The target was the bacterial ribonuclease P protein component.

Target sequence: MSARQLVPLRGHAATEELVRRGKRWRDPSGRVQVIALPRAESPLLCYIVIVSRAICPRAVGRNRIRRLLRESLRKIANDHPELVAPYSAIALRWLAAAPVRECKRLRLGDVLPAVRAALQKPLSPQ

Starting binder sequence: QPPYDEEADMILLAFAGTLAEEYEETGKVDVPLINRLSEAQKARMREIFPEFMAAYDAKKAAQEQQ

The two are predicted to dock like this:
């Protein structure tokens, strides 16, 4: 299965459709929520990443988490394209709150396993 | 007091996060797009994406001087 082009989801209406109509589930550890729409005919896989202030009170920490979520999804789409094949769009919402010091020390190895686990065992794309 | 609309907040944060990512990578700020948002939406974006919104403010001010 060849990798699809991963691109940011653009536009307020498209973002609203994903968030309001996407099927939602979490990884087994509860650290990330996936919101996804089923595959369309487009060759693109669109993404967004979401980190609220409740997760980390400082922007620098939230920006790091967003970068790690994007990198995790990109790695999965490249290395295990079957895990994203069912979807036209994916939102990743980070749920594990931490003080800014801990958020700034997160690494790919802290985030990628949660994202992979969620995509390996979807409860349902409903 | 009306309940907090978590989905509306998620939509705004997701939408703004894509714009902030574009700014971080390219320096682009679409001033007309941000101008069309409500003042409440912009205030929320200032809380979450302060560097992006500072760039928007600076670019808007520069355009208004032309």
């Amino acid at each position: 299965m060849s990798a699809r082009q991963l691109v940011p989801l653009r536009g307020h209406a498209a973002t609203e459709e994903l968030v309001r109509r996407g099927k939602r589930w979490r990884d087994p550890s509860g650290r990330v929520q996936v919101i996804a729409l089923p595959r369309a005919e487009s060759p693109l896989l669109c993404y967004i990443v979401i980190v609220s202030r409740a997760i980390c009170p400082r922007a620098v920490g939230r920006n790091r988490i967003r970068r790690l979520l994007r990198e995790s999804l990109r790695k999965i789409a490249n290395d295990h394209p079957e895990l994203v094949a069912p979807y036209s769009a994916i939102a990743l919402r980070w749920l594990a709150a931490a003080p800014v010091r801990e958020c700034k020390r997160l690494r790919l190895g802290d985030v990628l396993p949660a994202v992979r686990a969620a995509l390996q065992k979807p409860l349902s794309p409903q | 007091q009306p309940p907090y609309d978590e989905e509306a907040d998620m939509i705004l944060l997701a939408f703004a996060g894509t714009l902030a990512e574009e700014y971080e990578e390219t320096g682009k700020v679409d001033v007309p797009l941000i101008n069309r948002l409500s003042e409440a939406q912009k205030a929320r974006m200032r809380e979450i994406f302060p560097e992006f919104m500072a760039a928007y403010d600076a670019k808007k001010a520069a355009q208004e001087q032309q």

All structures and binding outcomes here are predictions, with no affinity measurements behind them.

## Round 1

Under D9->E, L13->D and L37->V, predicted binding improved. In binder helix 1, position 13 traded packing on target S52 for a salt bridge with target R66, plausibly suiting this arginine-rich surface. Loop residue V37 reached target H12, while E9 made no steady contact. All three swaps entered the template.

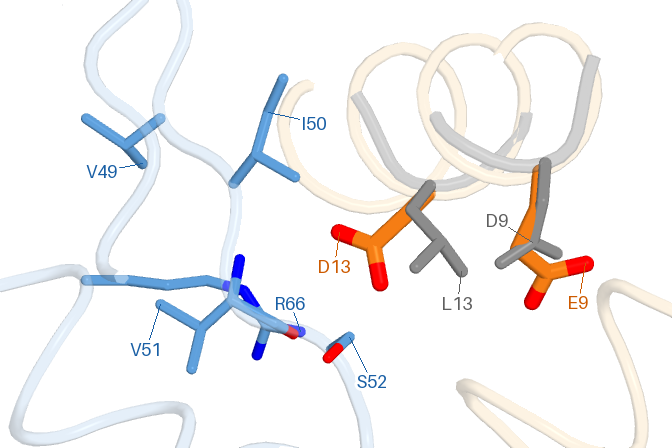
L13->D and D9->E near target I50, S52 and R66, with old side chains gray, new ones orange and target residues blue. These views use one predicted model apiece and draw its polar contacts as dashes; a bond that most other predictions lack is treated as absent in the text.

## Round 2

Bearing Y4->F, A8->T, Q41->E and R44->Y, the binder was predicted to bind more strongly. T8 gained a hydrogen bond to target R20. In helix 3, Y44 removed a positive charge beside target R53, probably easing repulsion, though E41 lost glutamine's hydrogen bond to target H12. F4 stayed off the interface. All four were kept.

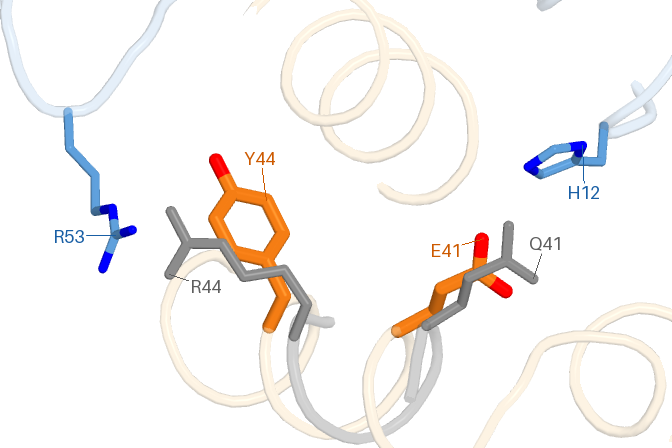
R44->Y and Q41->E near target R53 and H12.

## Round 3

When E6->M, E9->Q and F49->D were modeled, complex stability was about unchanged. The binder gave up E6's salt bridge with target R93 and loop residue F49's packing on target R66; position 9 contributed little either way. New packing on target R10 may have compensated. The template stood.

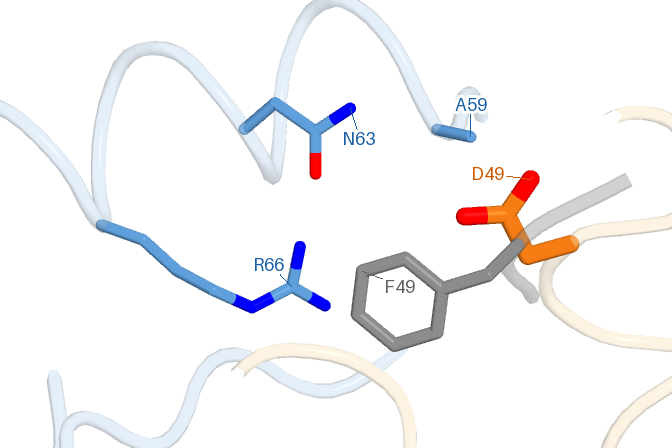
F49->D near target A59, N63 and R66.

## Round 4

The D13->T, F15->M, E22->T variant's affinity was estimated to be far below the template's. Neutral threonines lost the salt bridges to target R66 and R10, a likely cost, although T22 still hydrogen-bonded to the latter. M15 shifted from target G11 and H12 to H12 and T15.

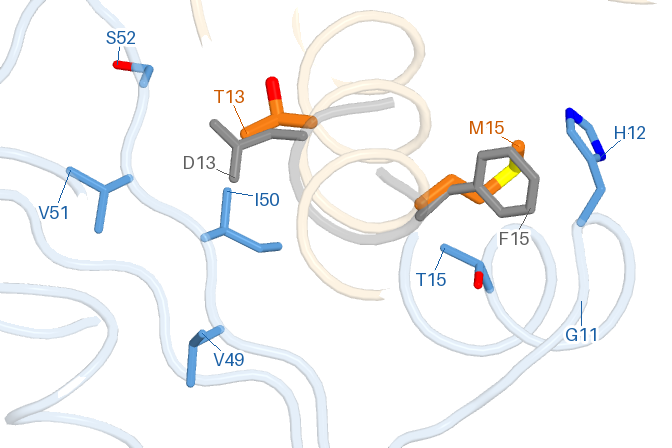
D13->T and F15->M near target G11, H12, T15, I50 and V51.

## Round 5

With T8->D, E22->W and L33->W, predicted affinity fell sharply. D8 gained a salt bridge with target R20, but position 22 lost its own with target R10. In helix 2, W33 no longer packed on target G11, and binder I11 lost much of its packing.

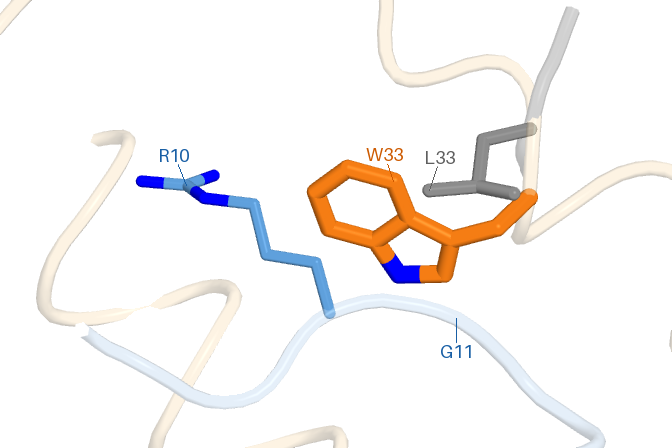
L33->W near target R10 and G11.

## Round 6

Under E7->Q, F15->M and E22->A, predicted binding was much worse. E7 had paired with target R20 and R24, whereas uncharged Q7 only hydrogen-bonded to R20. A22 lost target R10, and M15 again left target G11. Removing acids from a basic surface probably contributed.

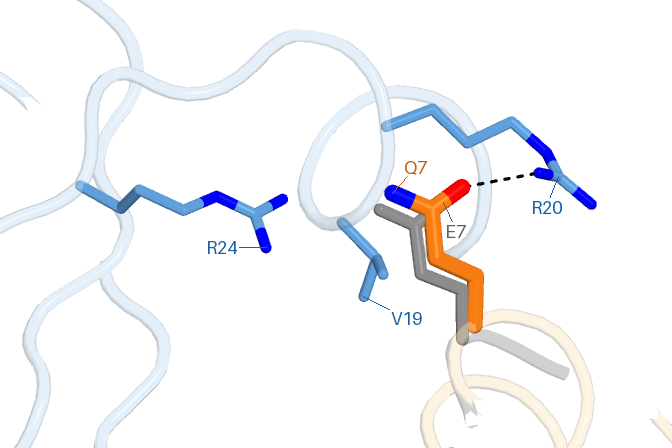
E7->Q near target V19, R20 and R24.

## Round 7

Bearing E6->Q, L19->Q and D30->I, the binder was predicted to bind far less strongly. E6 and loop residue D30 had formed salt bridges with target R93 and R10, while L19 only grazed the latter. The variant could not be placed reliably, so its contacts were unknown.

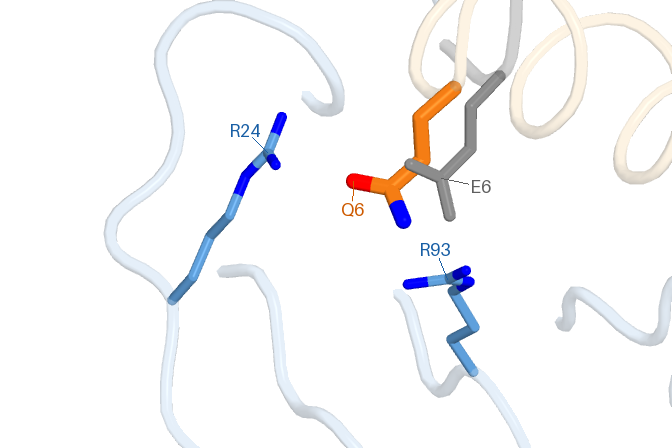
E6->Q near target R24 and R93.

## Round 8

When L33->E, K42->R and K59->E were modeled, the complex was stabilized. E33 only brushed target G11, on which leucine had packed, and H12; positions 42 and 59 made no steady contact. Binder E21 regained a hydrogen bond to target Y47. These contacts explained little, though added negative charge may have helped. This became the template.

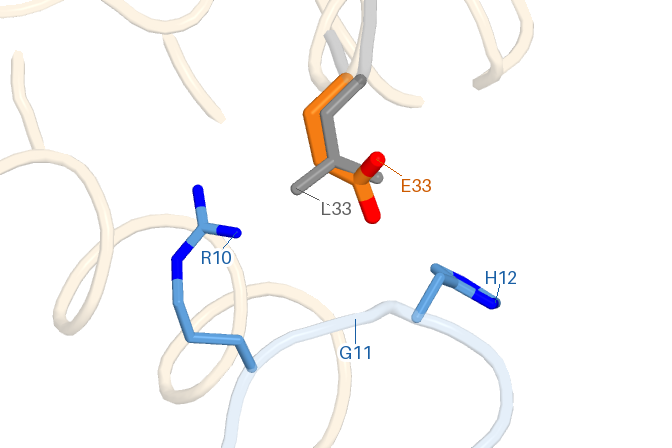
L33->E near target R10, G11 and H12.

## Round 9

The T8->A, D13->Y, D57->E variant's affinity was estimated to be lower than the template's. A8 lacked the hydroxyl that had bonded to target R20. Y13 exchanged the salt bridge to target R66 for packing along target V51, S52 and R53 and a bond to R53's backbone. Position 57, in helix 4, stayed clear.

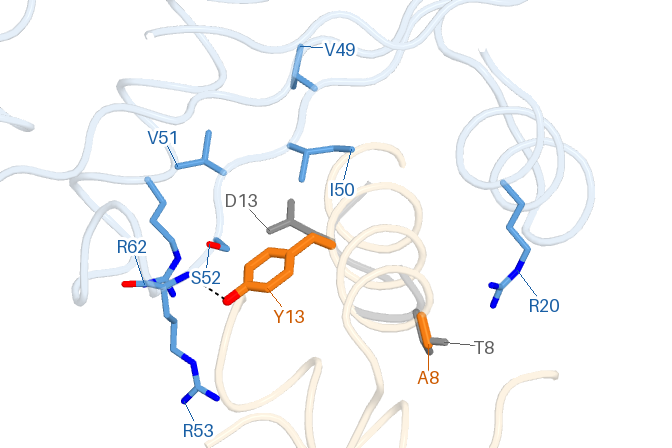
D13->Y and T8->A near target R20, V51, S52 and R53.

## Round 10

With M10->R, E22->V and E25->Q, predicted affinity decreased. M10 had packed on target V19, I50 and R93. Its replacement left V19 and brought positive charge near target R24 and R93, probably causing repulsion. V22 packed on target R10 without a salt bridge, and Q25 lost a faint contact with target R74.

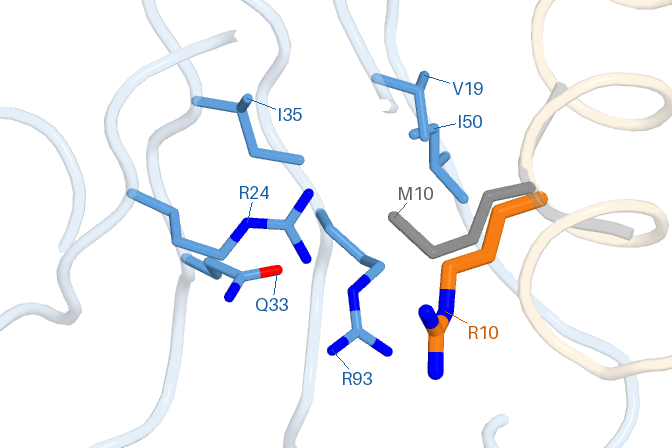
M10->R near target V19, R24, I50 and R93.

## Round 11

Under E6->M, L19->Q and E21->M, predicted binding was essentially unaffected. M6 lost target R93. M21 replaced salt bridges to target R70 and R74 with packing on target N63, R66, R67 and R70. Q19 bonded to target R10's backbone, and binder E24 paired with target R67, perhaps offsetting the losses. The template was retained.

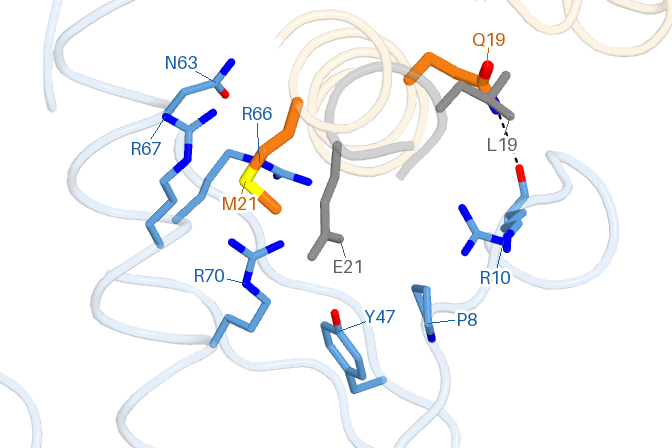
E21->M and L19->Q near target R10, N63, R66, R67 and R70.

## Round 12

Bearing M10->I, E33->G and E47->D, the binder was predicted to bind much more weakly. Shorter, branched I10 no longer reached target I50, and binder D13 lost target I50 and R66. G33 made no steady contact and may have loosened helix 2. D47 preserved the salt bridge with target R53.

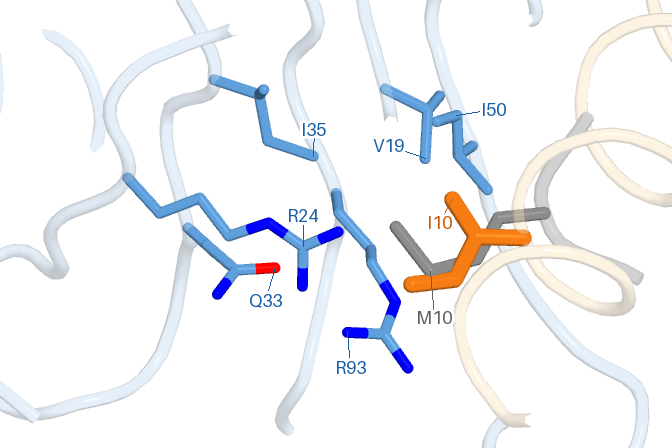
M10->I near target V19, I50 and R93.

## Round 13

When M10->N, L12->R and E22->N were modeled, the complex was greatly destabilized. Polar N10 lost target V19, suggesting that this spot preferred a long nonpolar chain. N22 offered target R10 only a hydrogen bond, and position 12 lost its light contact with target H12.

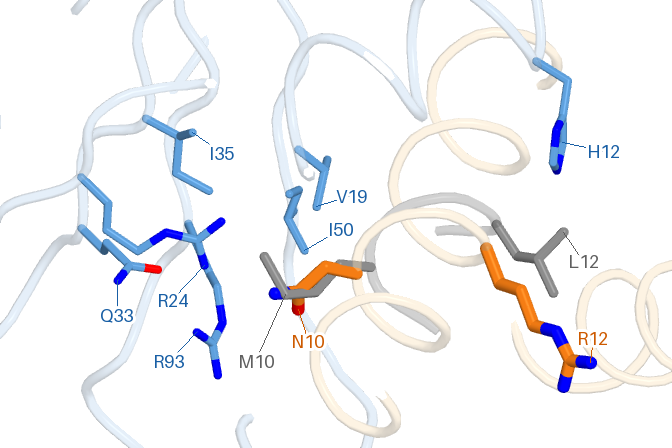
M10->N and L12->R near target H12, V19, I50 and R93.

## Round 14

The E7->R, A14->S, D30->A variant's affinity was estimated to be far lower than the template's. Charge reversal at position 7 removed salt bridges to target R20 and R24. A30 lost the bridge to target R10, though binder E33 formed one. S14 still packed on target I48, but placed a hydroxyl against a nonpolar residue.

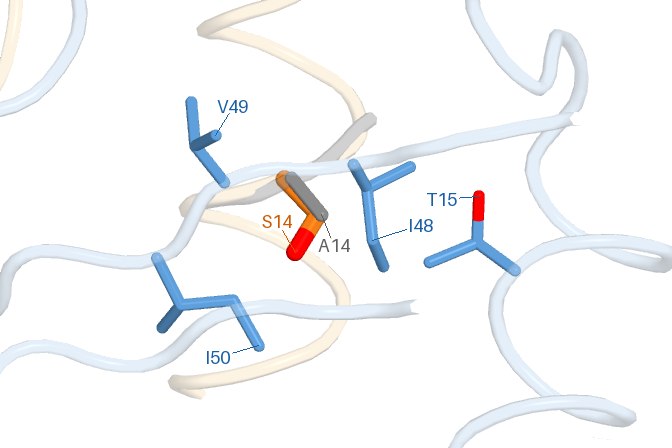
A14->S near target T15, I48 and I50.

## Round 15

With I11->E, E22->S and E41->Q, predicted affinity dropped steeply. I11 had spanned target H12, T15, E16, V19 and R20. Glutamate paired with R20 but lost H12 and T15 and sat near acidic E16, a likely mismatch. S22 lost the salt bridge to target R10, and Q41 a marginal contact with target H12.

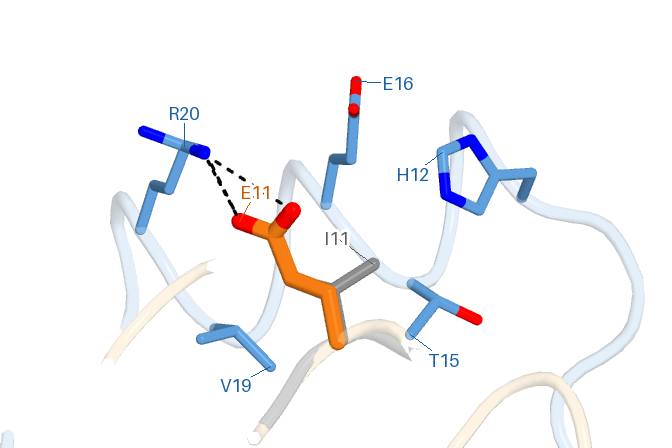
I11->E near target H12, T15, E16, V19 and R20.

## Round 16

Under D13->Y, A14->L and E22->M, predicted binding was far worse. Y13 and M22 gave up salt bridges to target R66 and R10. L14 touched target T15 and I50 as well as I48, but binder M10 lost I50, suggesting that the extra bulk displaced helix 1.

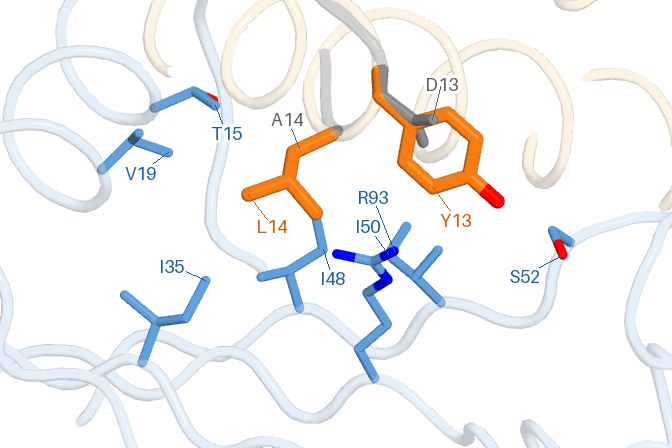
D13->Y and A14->L near target T15, I48, I50 and S52, with the old binder laid onto the new pose.

## Round 17

Bearing E7->M, T8->Y, A14->L and E41->Y, the binder was expected to bind far less strongly. No dependable pose emerged. The swaps removed the groups bonding to target R20 and R24, enlarged the residue facing target I48 and replaced one that skimmed target H12.

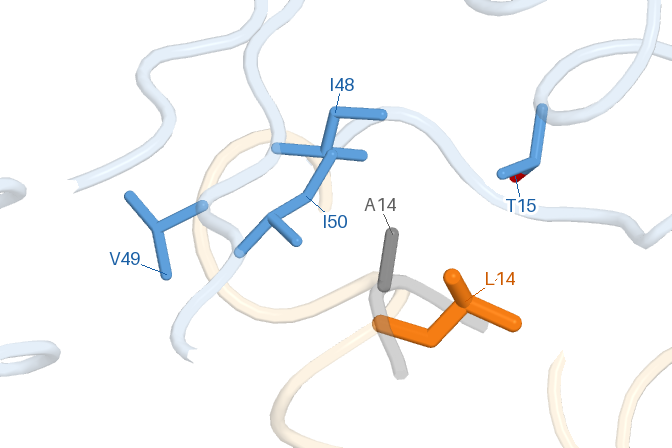
A14->L near target T15, I48 and I50, with the variant laid onto the earlier design's pose.

## Round 18

When I11->L, L12->F, E22->Q and E25->Y were modeled, the complex was strongly destabilized. L11 retained only target E16 and V19, suggesting that shape mattered alongside hydrophobicity. Q22 lost the salt bridge to target R10, and F12 made no steady contact. Y25's new contacts with target P8 and R74 apparently could not compensate.

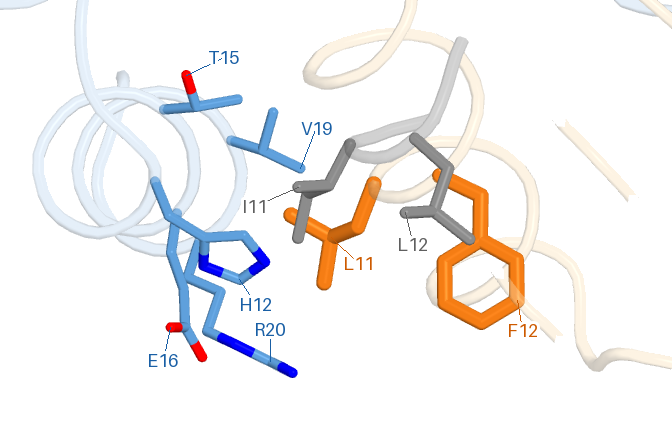
I11->L and L12->F near target H12, T15, E16, V19 and R20.

## Round 19

The D13->W, E21->A, E47->D variant's affinity was estimated to be close to the template's. W13 packed on target S52, R53 and R62, perhaps making up for its lost salt bridge to target R66. A21 barely reached target R70, while D47 kept its bridge to target R53 and added a backbone hydrogen bond. The template stayed.

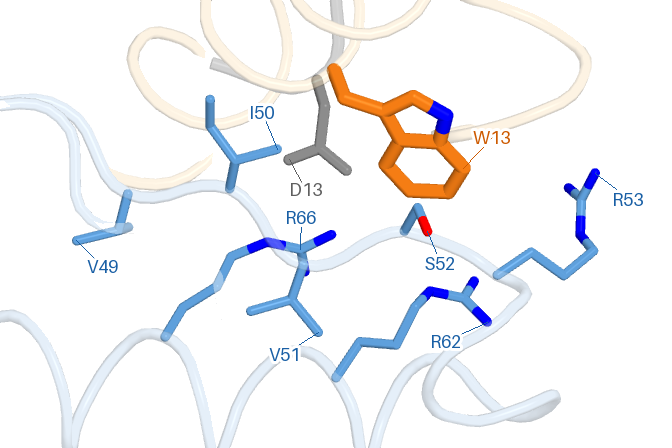
D13->W near target S52, R53, R62 and R66.

## What the predictions favored

The best design came from round 8 and carried the swaps of rounds 1, 2 and 8. It was predicted to bind far better than the start, with a confidently modeled interface.

Final binder sequence: QPPFDEETEMILDAFAGTLAEEYEETGKVDVPEINRVSEAERAYMREIFPEFMAAYDAEKAAQEQQ

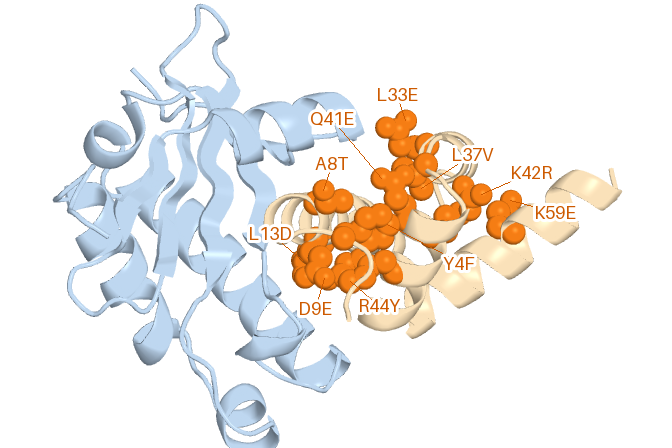
The whole final complex, with the target pale blue, the binder pale orange and side chains differing from the start as orange spheres.

Swaps always came in groups, so single-position preferences remained inferences. The predictions favored a nonpolar core on binder helix 1: long, flexible M10 on target V19, I50 and R93; branched I11 along the target's H12 to R20 helix; small A14 against target I48; and aromatic F15 over target G11 and H12.

Around this core, they favored acids facing arginines: binder E7 at target R20 and R24, and binder E22 and D30 at target R10, with T8's hydroxyl also bonding to target R20. Every variant that replaced one of these eight residues fared worse.

Other contacts were more forgiving. Binder D13 paired with target R66, but a tryptophan variant held level, as did variants replacing E6, E21 or F49, or shortening E47 to aspartate opposite target R53. The predictions argued against positive charge beside the target's arginines, polar or reshaped core residues, bulk at binder position 14, and removing the charge at binder position 22.